# Reading an antibody interface on a DUF2795 protein

Target, a DUF2795 domain-containing protein from Chloroflexota (possibly one domain of it): MNINPGQIDQILNALPYPISKQNLIDMARQRGVNDQMISMLEKLPDKTFNSADDIKNSVSGIGNLGGFKL

Starting antibody Fv: VH: QVQLVQSGGGVVQPRRSLRLSCAASGFTFSSYSMHWVRQAPGKGLEWVAVITSSGDRKYYADSVKGRFTVSRDNSKNTLYLQMNSLRAEDTSVYYCARLGQLGGLLDDNHDGMDTWGQGTLVTVSS VL: QPVLTQPPSASGSPGQRVTISCSGSSSISDKYLYNWYQQLPGTAPKLLIYSNNFRHSGVPDRFSGSKSGTSASLAISGLQSEDEAVYYCAAINFISPNGDVFGGGTKLTVL

Structure prediction before any mutation:
């Protein structure tokens, strides 16, 4: 998987916070996010995220799942 | 080569229906979200609809909501637009377009529409 | 409902630099990501720029995109006759699921 770090930061900062896990996944699917990244998002805690940092911290909390970081 | 080939356009009377088809080749169709975008003669682009790769989610512009249905058959690599209750203002060239895949391979890792069909003219006239 | 305003036309001579603006009307337009498309006469649009400033594969580096606040800009340096086309900006709005919003297009003439 190729991840473009500058692009990911732009996307995360553009999300409509607060955003639920389900709405985050729905928007990711609408914007054509690849299935492997969708599978990682589905492992996030079932909570409402209040910022880009809140998402990044939650991804870090999942641990080593293929080395993906947001 | 990555290609989208469209069919199904024509001249129809108001309040009638028409189905557009968009046949995909050269890529794994079932992995990509697909869009419909239209362009009225001499006018700009207007987004119409999007369908996710599996087809489980569909979204529409307000101007067509309730009248148009986007669908796909991944076994046939084909995208469809069912247009019901057609109006004169629906007259346009209709394009299908493939959305890029964020997190995907190098050339596909973007959020734009990178492959477009050739366009299909739909004319709604009395 | 967001509106993207582009000048209806632009012009330049071969070798010059031209910029095409795209301004969002909504107070949340500073959160949009902007794509740019080129439409040559009688053809489907072609993706040039995605996510504000990234060039799509195969696009010459004389095309560049930028964003400042609620405005996006496409710059074309070393202008060539084949650049004569209509250029559309498109905004990606994550606040509403309504898909992309297109600007009205800018017809570029090379003199």
């Amino acid at each position: 998987m190729n991840i473009n770090p500058g692009q990911i930061d732009q996307i995360l900062n553009a999300l409509p916070y607060p955003i639920s896990k389900q709405n985050l996944i729905d928007m990711a699917r609408q914007r054509g996010v690849n299935d492997q990244m969708i599978s990682m998002l589905e492992k996030l805690p079932d909570k409402t995220f209040n910022s880009a940092d809140d998402i990044k911290n939650s991804v870090s909390g999942i641990g080593n799942l293929g080395g993906f970081k947001l | 080569q990555v290609q989208l080939v469209q069919s199904g356009g024509g001249v129809v009377q108001p309040r009638r229906s028409l189905r557009l088809s968009c046949a995909a080749s050269g890529f794994t169709f079932s992995s990509y979200s697909m869009h419909w975008v239209r362009q009225a003669p001499g006018k700009g682009l207007e987004w119409v609809a999007v369908i996710t790769s599996s087809g489980d989610r569909k979204y529409y512009a307000d101007s067509v909501k309730g009248r148009f249905t986007v669908s796909r058959d991944n076994s046939k690599n084909t995208l469809y637009l069912q247009m019901n209750s057609l109006r004169a203002e629906d007259t346009s060239v209709y394009y299908c377009a493939r959305l890029g895949q964020l997190g995907g391979l190098l050339d596909d890792n973007h959020d734009g529409m990178d492959t477009w069909g050739q366009g299909t003219l739909v004319t709604v006239s009395s | 409902q967001p509106v993207l305003t582009q000048p209806p036309s632009a012009s330049g001579s071969p070798g010059q630099r031209v910029t095409i603006s795209c301004s969002g009307s909504s107070s949340i337009s500073d959160k949009y990501l902007y794509n740019w498309y080129q439409q040559l006469p009688g053809t489907a649009p072609k993706l040039l720029i995605y996510s504000n400033n990234f060039r799509h594969s195969g696009v010459p580096d004389r095309f560049s995109g930028s964003k400042s606040g609620t405005s996006a800009s496409l710059a074309i340096s070393g202008l060539q006759s084949e650049d004569e086309a209509v250029y559309y900006c498109a905004a990606i709005n994550f606040i509403s699921p309504n898909g992309d919003v297109f600007g009205g297009g800018t017809k570029l003439t090379v003199l």

The site included the target's N-terminus, a helical stretch bearing Q7, Q10, I11 and A14, and another bearing M27, R29, Q30 and R31, followed by a loop from G32 to N34. It offered hydrophobic side chains for packing, along with amides and backbone groups for hydrogen bonding.

Nothing was measured in a lab: every structure and outcome here was computed. Each trial was compared with the baseline, the best design up to that point. Binder residues are marked VH or VL and numbered sequentially along each chain.

## CDR-L2 and the first two VH loops

In trial 1, VL H56P was predicted to bind about as well as the baseline. Neither histidine nor proline at this CDR-L2 position held a steady contact with the target, which probably explained the tolerance. The starting design remained the baseline.

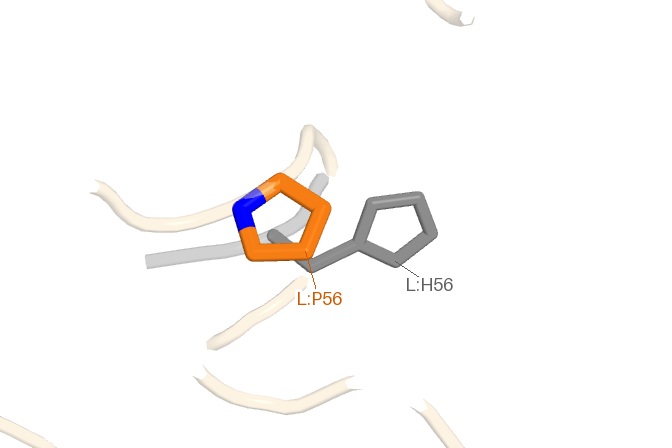
VL H56P, with no target residue near enough to draw; close-ups show old side chains in gray, new ones in orange and target residues in blue. In every panel, a dashed line is a polar contact in that particular model; only those that persist from model to model count as bonds in the text.

Trial 2 combined VH S33N and VH T52Q, and the pair seemed to leave predicted affinity higher. In CDR-H1, serine had only grazed target R29 and G32, whereas asparagine hydrogen-bonded to the backbone of target R29 and Q30. In CDR-H2, glutamine stayed as marginal as threonine had been. The longer reach of asparagine was a plausible cause, although neither mutation was tried alone. Both entered the baseline.

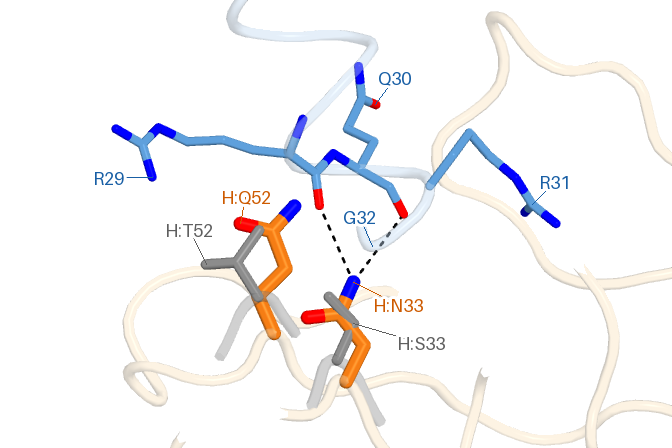
VH S33N and VH T52Q beside target R29, Q30, R31 and G32.

## CDR-H3 and the surrounding loops

Applied together in trial 3, VH L99I and VL K31S were predicted to be detrimental to binding. The CDR-H3 leucine had packed against target R31, but isoleucine made no steady contact. The CDR-L1 lysine had hydrogen-bonded to the backbone of target N13 and packed on A14, while serine merely brushed A14. Either loss could have mattered, and both mutations were dropped.

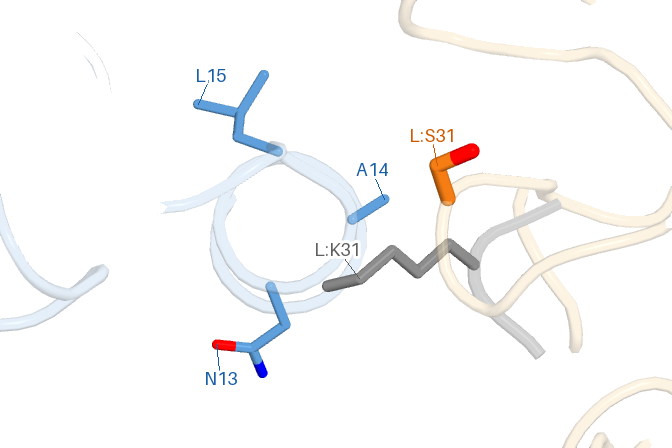
VL K31S near target N13, A14 and L15.

In trial 4, binding under VH L99V alone was computed to be impaired. Like isoleucine, valine lost the packing against target R31. Both branch close to the backbone, so leucine's more distant branch probably reached the arginine better. Leucine stayed.

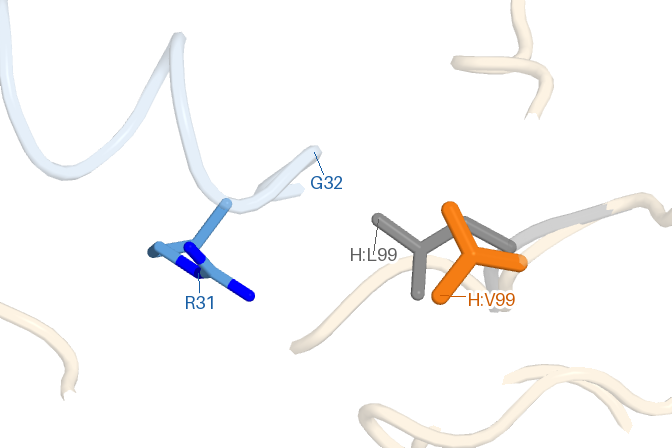
VH L99V near target R31 and G32.

When VH L105S and VL Y50R were applied in trial 5, binding was expected to weaken. Serine gave up the CDR-H3 leucine's packing on target M1. At the VL framework position, arginine hydrogen-bonded to target Q7, which tyrosine had only skimmed in the baseline. A new hydrogen bond thus did not guarantee a gain, though the two effects could not be separated. Neither was kept.

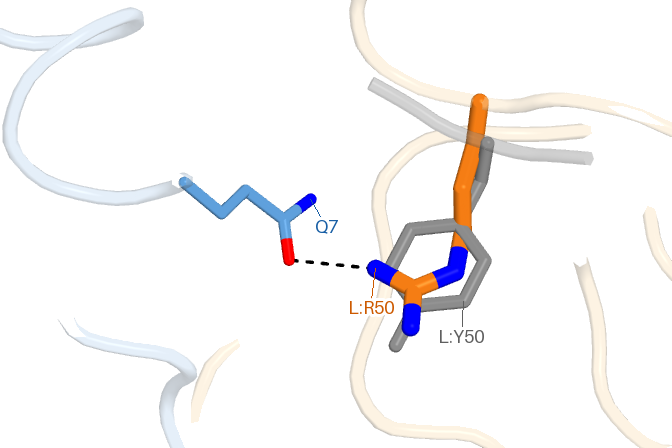
VL Y50R beside target Q7.

Relative to the baseline, VH L102K in trial 6 was predicted to bind far worse. This CDR-H3 leucine had packed on target I11 and V33, while its backbone hydrogen-bonded to those of target G32 and N34. With lysine, the complex could not be placed reliably. Burying a charge against hydrophobic side chains was the likely problem, and leucine was retained.

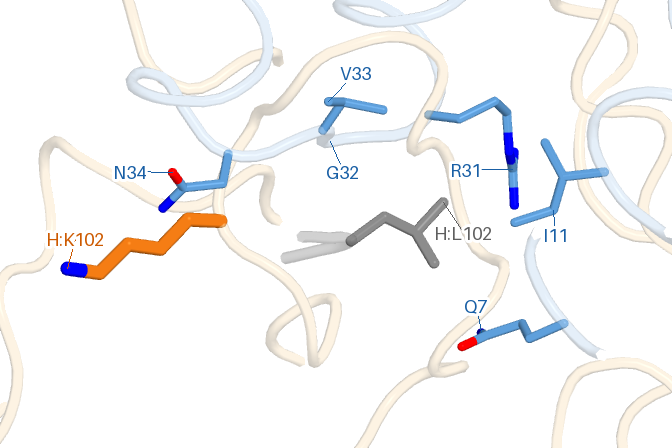
VH L102K, laid onto the earlier design's pose, among target Q7, I11, R31, G32, V33 and N34.

In trial 7, VL S51A appeared to leave predicted affinity where it was. Alanine lost the CDR-L2 serine's hydrogen bond to target Q7, but still packed there and kept the backbone hydrogen bond to target Q10. The hydroxyl therefore seemed dispensable. The baseline did not change.

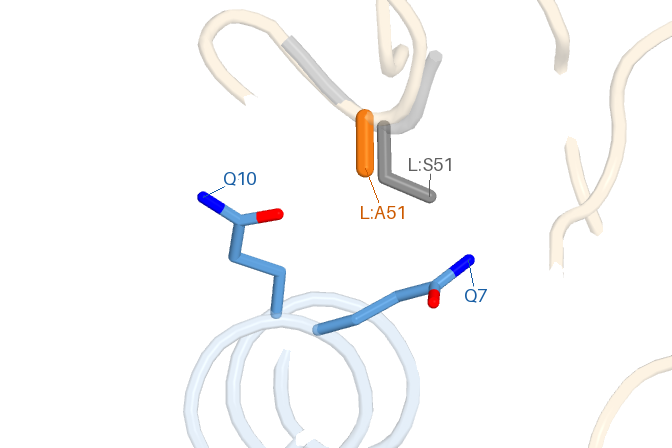
VL S51A beside target Q7 and Q10.

Trial 8 applied VH N33W and VL K31V, a pair predicted to be highly detrimental. No dependable pose emerged. Tryptophan may have been too bulky where asparagine had bonded to the backbone of target R29 and Q30, and valine lacked the amino group that lysine could offer the backbone of target N13. The cause remained unresolved, and both were discarded.

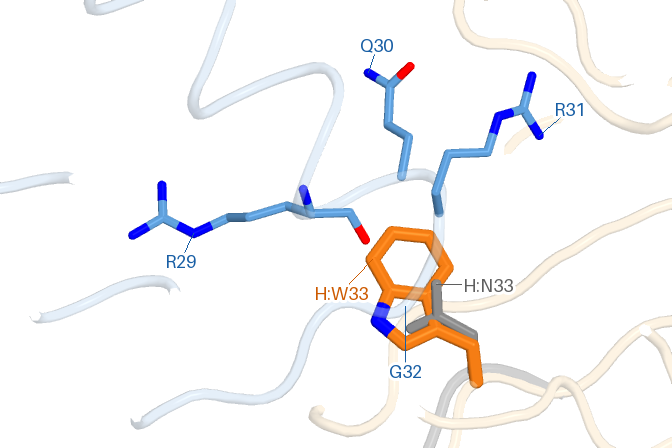
VH N33W with target R29, Q30, R31 and G32.

In trial 9, binding under VH L102I was predicted to be improved. Isoleucine preserved the packing on target I11 and V33 and the backbone bonds to target G32 and N34. Next door, VH G103 gained a backbone hydrogen bond with target N2. Taken with the lysine result, this suggested a hydrophobic site where shape also mattered. The mutation joined the baseline.

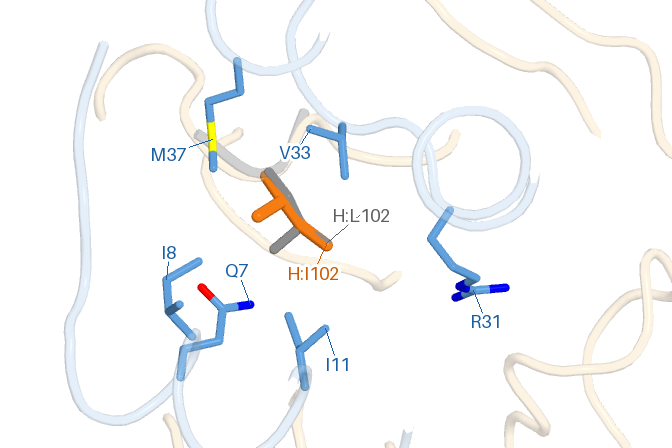
VH L102I among target Q7, I8, I11, R31, V33 and M37.

## The VL loops and their CDR-H3 neighbours

When VL F54N, VL N93D and VL I95S were applied in trial 10, binding was expected to strengthen. In CDR-L2, phenylalanine had packed on target N4, G6 and Q7, whereas asparagine hydrogen-bonded to target N4 and Q10, a reasonable match for an amide-rich surface. In CDR-L3, aspartate made a backbone hydrogen bond to target R31 where asparagine had lacked steady contact, and serine packed on target P16 as isoleucine had. VH Q52 also gained a hydrogen bond to target Q30. No single mutation could be credited, and all three were carried forward.

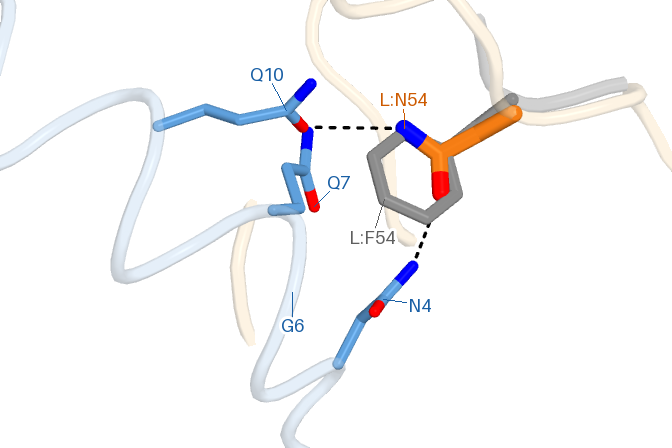
VL F54N near target N4, G6, Q7 and Q10.

Relative to this baseline, VL F94L in trial 11 was predicted to bind worse. The CDR-L3 phenylalanine had packed on target I11, A14, M27 and R31. Leucine exchanged M27 for target L15 and kept the others. The aromatic ring may have filled this space between the helices better, and it was retained.

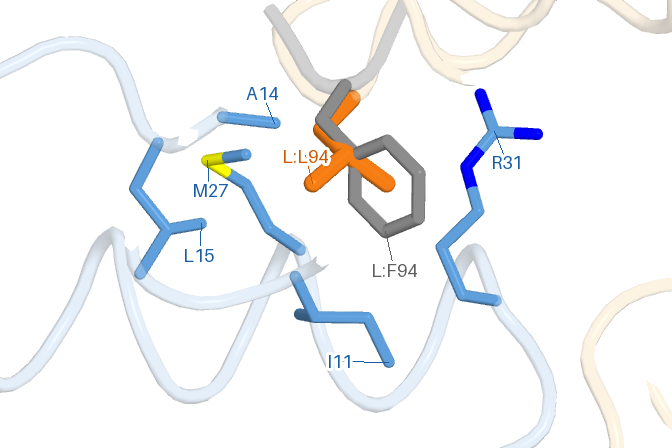
VL F94L among target I11, A14, L15, M27 and R31.

Trial 12 combined VH L105D, VL Y34F and VL F94L, which seemed to leave predicted affinity about level. Aspartate replaced packing on target M1 and N2 with a hydrogen bond to the M1 backbone. Neither residue at VL 34, in CDR-L1, made steady contact, and VL L94 again traded target M27 for L15. The accompanying mutations apparently offset the cost of VL F94L, perhaps because aspartate suited the positively charged N-terminus. None was adopted.

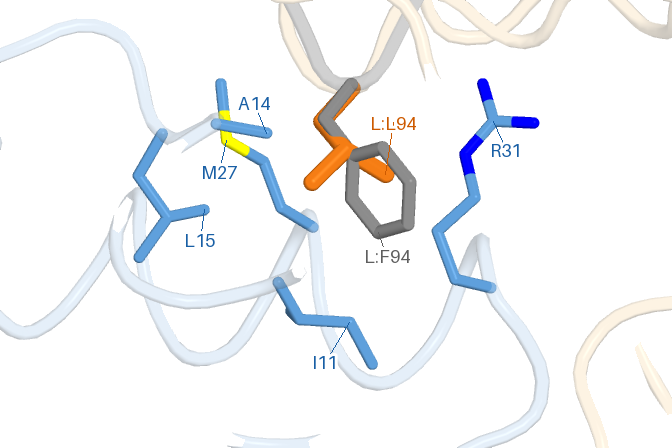
VL F94L, one of three mutations, with target I11, A14, L15, M27 and R31.

Applied in trial 13, VL D30E was predicted to be neutral for binding. This CDR-L1 change conserved the charge, and neither acid engaged the target steadily. Aspartate stayed.

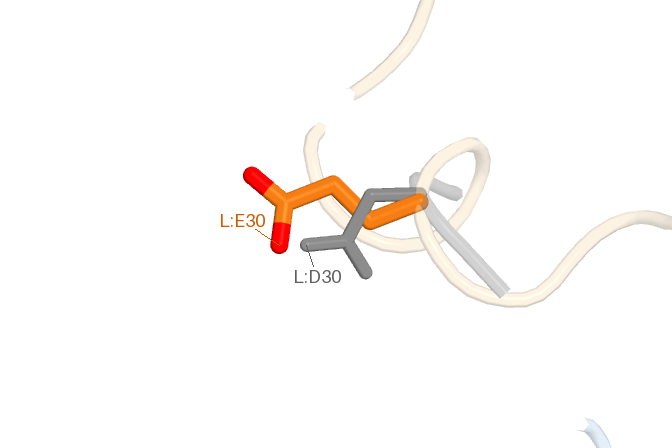
VL D30E, with no target residue close enough to be drawn.

In trial 14, binding under VH L105D, VH H110V and VL F94L was computed to be roughly preserved. Aspartate now had no steady contact, and valine lost the CDR-H3 histidine's faint touch on target Q7. VL L94 reached both target L15 and M27, while VH D111 gained a salt bridge with target R31. VH L105D accompanied both neutral results for VL F94L, but its bond to target M1 could not explain both. The baseline stood.

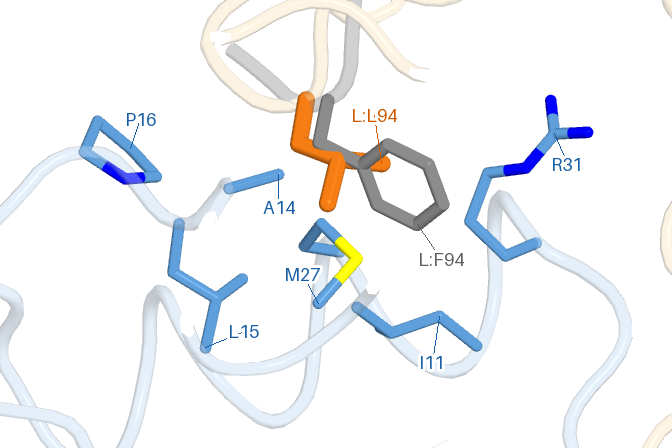
VL F94L beside target I11, A14, L15, P16, M27 and R31.

When VL N53H was applied in trial 15, binding was expected to weaken. The CDR-L2 asparagine had hydrogen-bonded to target Q10, which histidine hardly reached. The ring presumably could not reproduce the amide's geometry, and asparagine was kept.

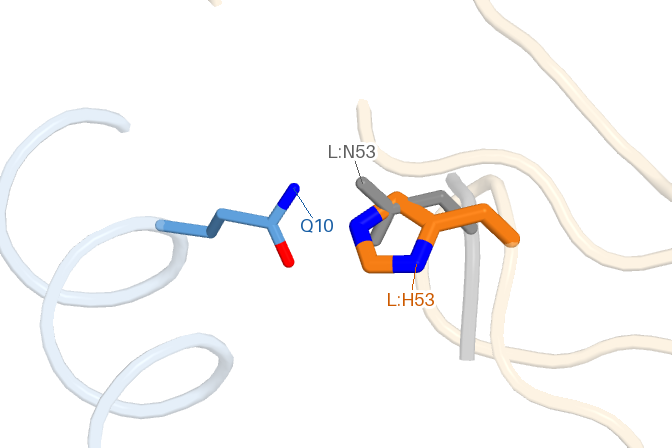
VL N53H beside target Q10.

Relative to the baseline, VL H56P with VL F94L in trial 16 was predicted to bind worse. VL 56 again made no steady contact, and VL L94 again exchanged target M27 for L15. VH Q52 and VH Y59 also lost their contacts with target Q30. The result matched the single mutations, pointing to VL F94L as the likely cost. Neither was kept.

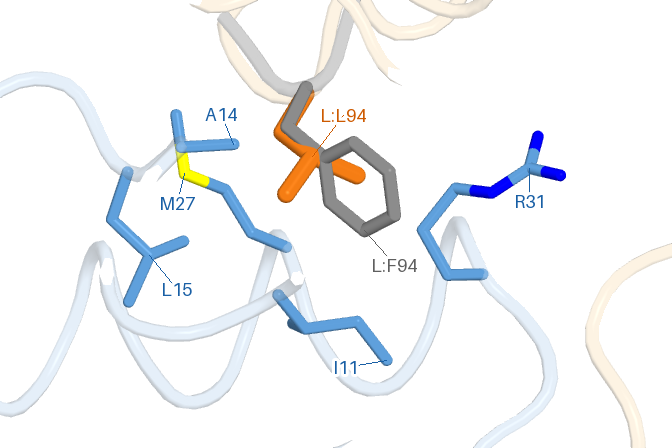
VL F94L, from the double mutant, among target I11, A14, L15, M27 and R31.

Trial 17 combined VH L99Y, VH G104Q and VL K31M, which appeared to leave predicted affinity much lower. Tyrosine kept the packing on target R31 and added a hydrogen bond. Glutamine, like the CDR-H3 glycine before it, only grazed target N2 and N34. Methionine lost lysine's packing on target A14 and its hydrogen bond, by then to the backbone of target L15. VH Q52 and VH Y59 again let go of target Q30. These contacts did not fully explain so large a drop, and all three mutations were discarded.

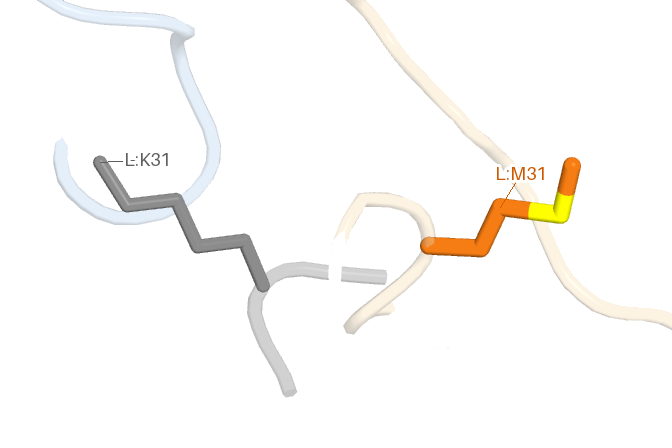
VL K31M, with the old binder laid onto the new pose and no target residue near enough to draw.

## The assembled interface

The best design came from trial 10: VH: QVQLVQSGGGVVQPRRSLRLSCAASGFTFSSYNMHWVRQAPGKGLEWVAVIQSSGDRKYYADSVKGRFTVSRDNSKNTLYLQMNSLRAEDTSVYYCARLGQIGGLLDDNHDGMDTWGQGTLVTVSS VL: QPVLTQPPSASGSPGQRVTISCSGSSSISDKYLYNWYQQLPGTAPKLLIYSNNNRHSGVPDRFSGSKSGTSASLAISGLQSEDEAVYYCAAIDFSSPNGDVFGGGTKLTVL

It carried VH S33N, T52Q and L102I, together with VL F54N, N93D and I95S. It was predicted to bind far better than the start, with moderate confidence in the modelled interface.

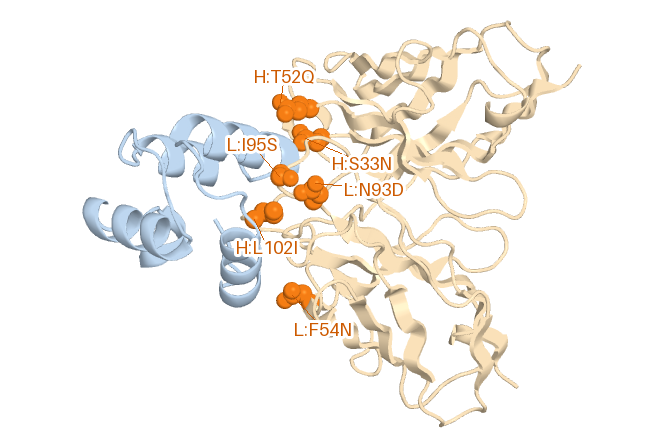
The final complex, with the target pale blue, the binder pale orange and side chains that differ from the start as orange spheres.

The predictions favored a hydrophobic centre: isoleucine at VH 102 against target I11 and V33, leucine at VH 99 against target R31, and phenylalanine at VL 94 between the helices. Around it they favored amides, most clearly VL N53 facing target Q10. VH N33 and Q52 near target R29 and Q30, and VL N54 facing target N4 and Q10, were supported only in combinations, as were VL D93 and S95. Keeping VL K31 seemed prudent, since every variant replacing it fared worse, though each carried other mutations.

Alanine at VL 51, proline at VL 56 and glutamate at VL 30 were tolerated. The predictions argued against lysine at VH 102, branching near the backbone at VH 99, histidine at VL 53, leucine at VL 94 without compensating changes and, less certainly, a bulky ring at VH 33.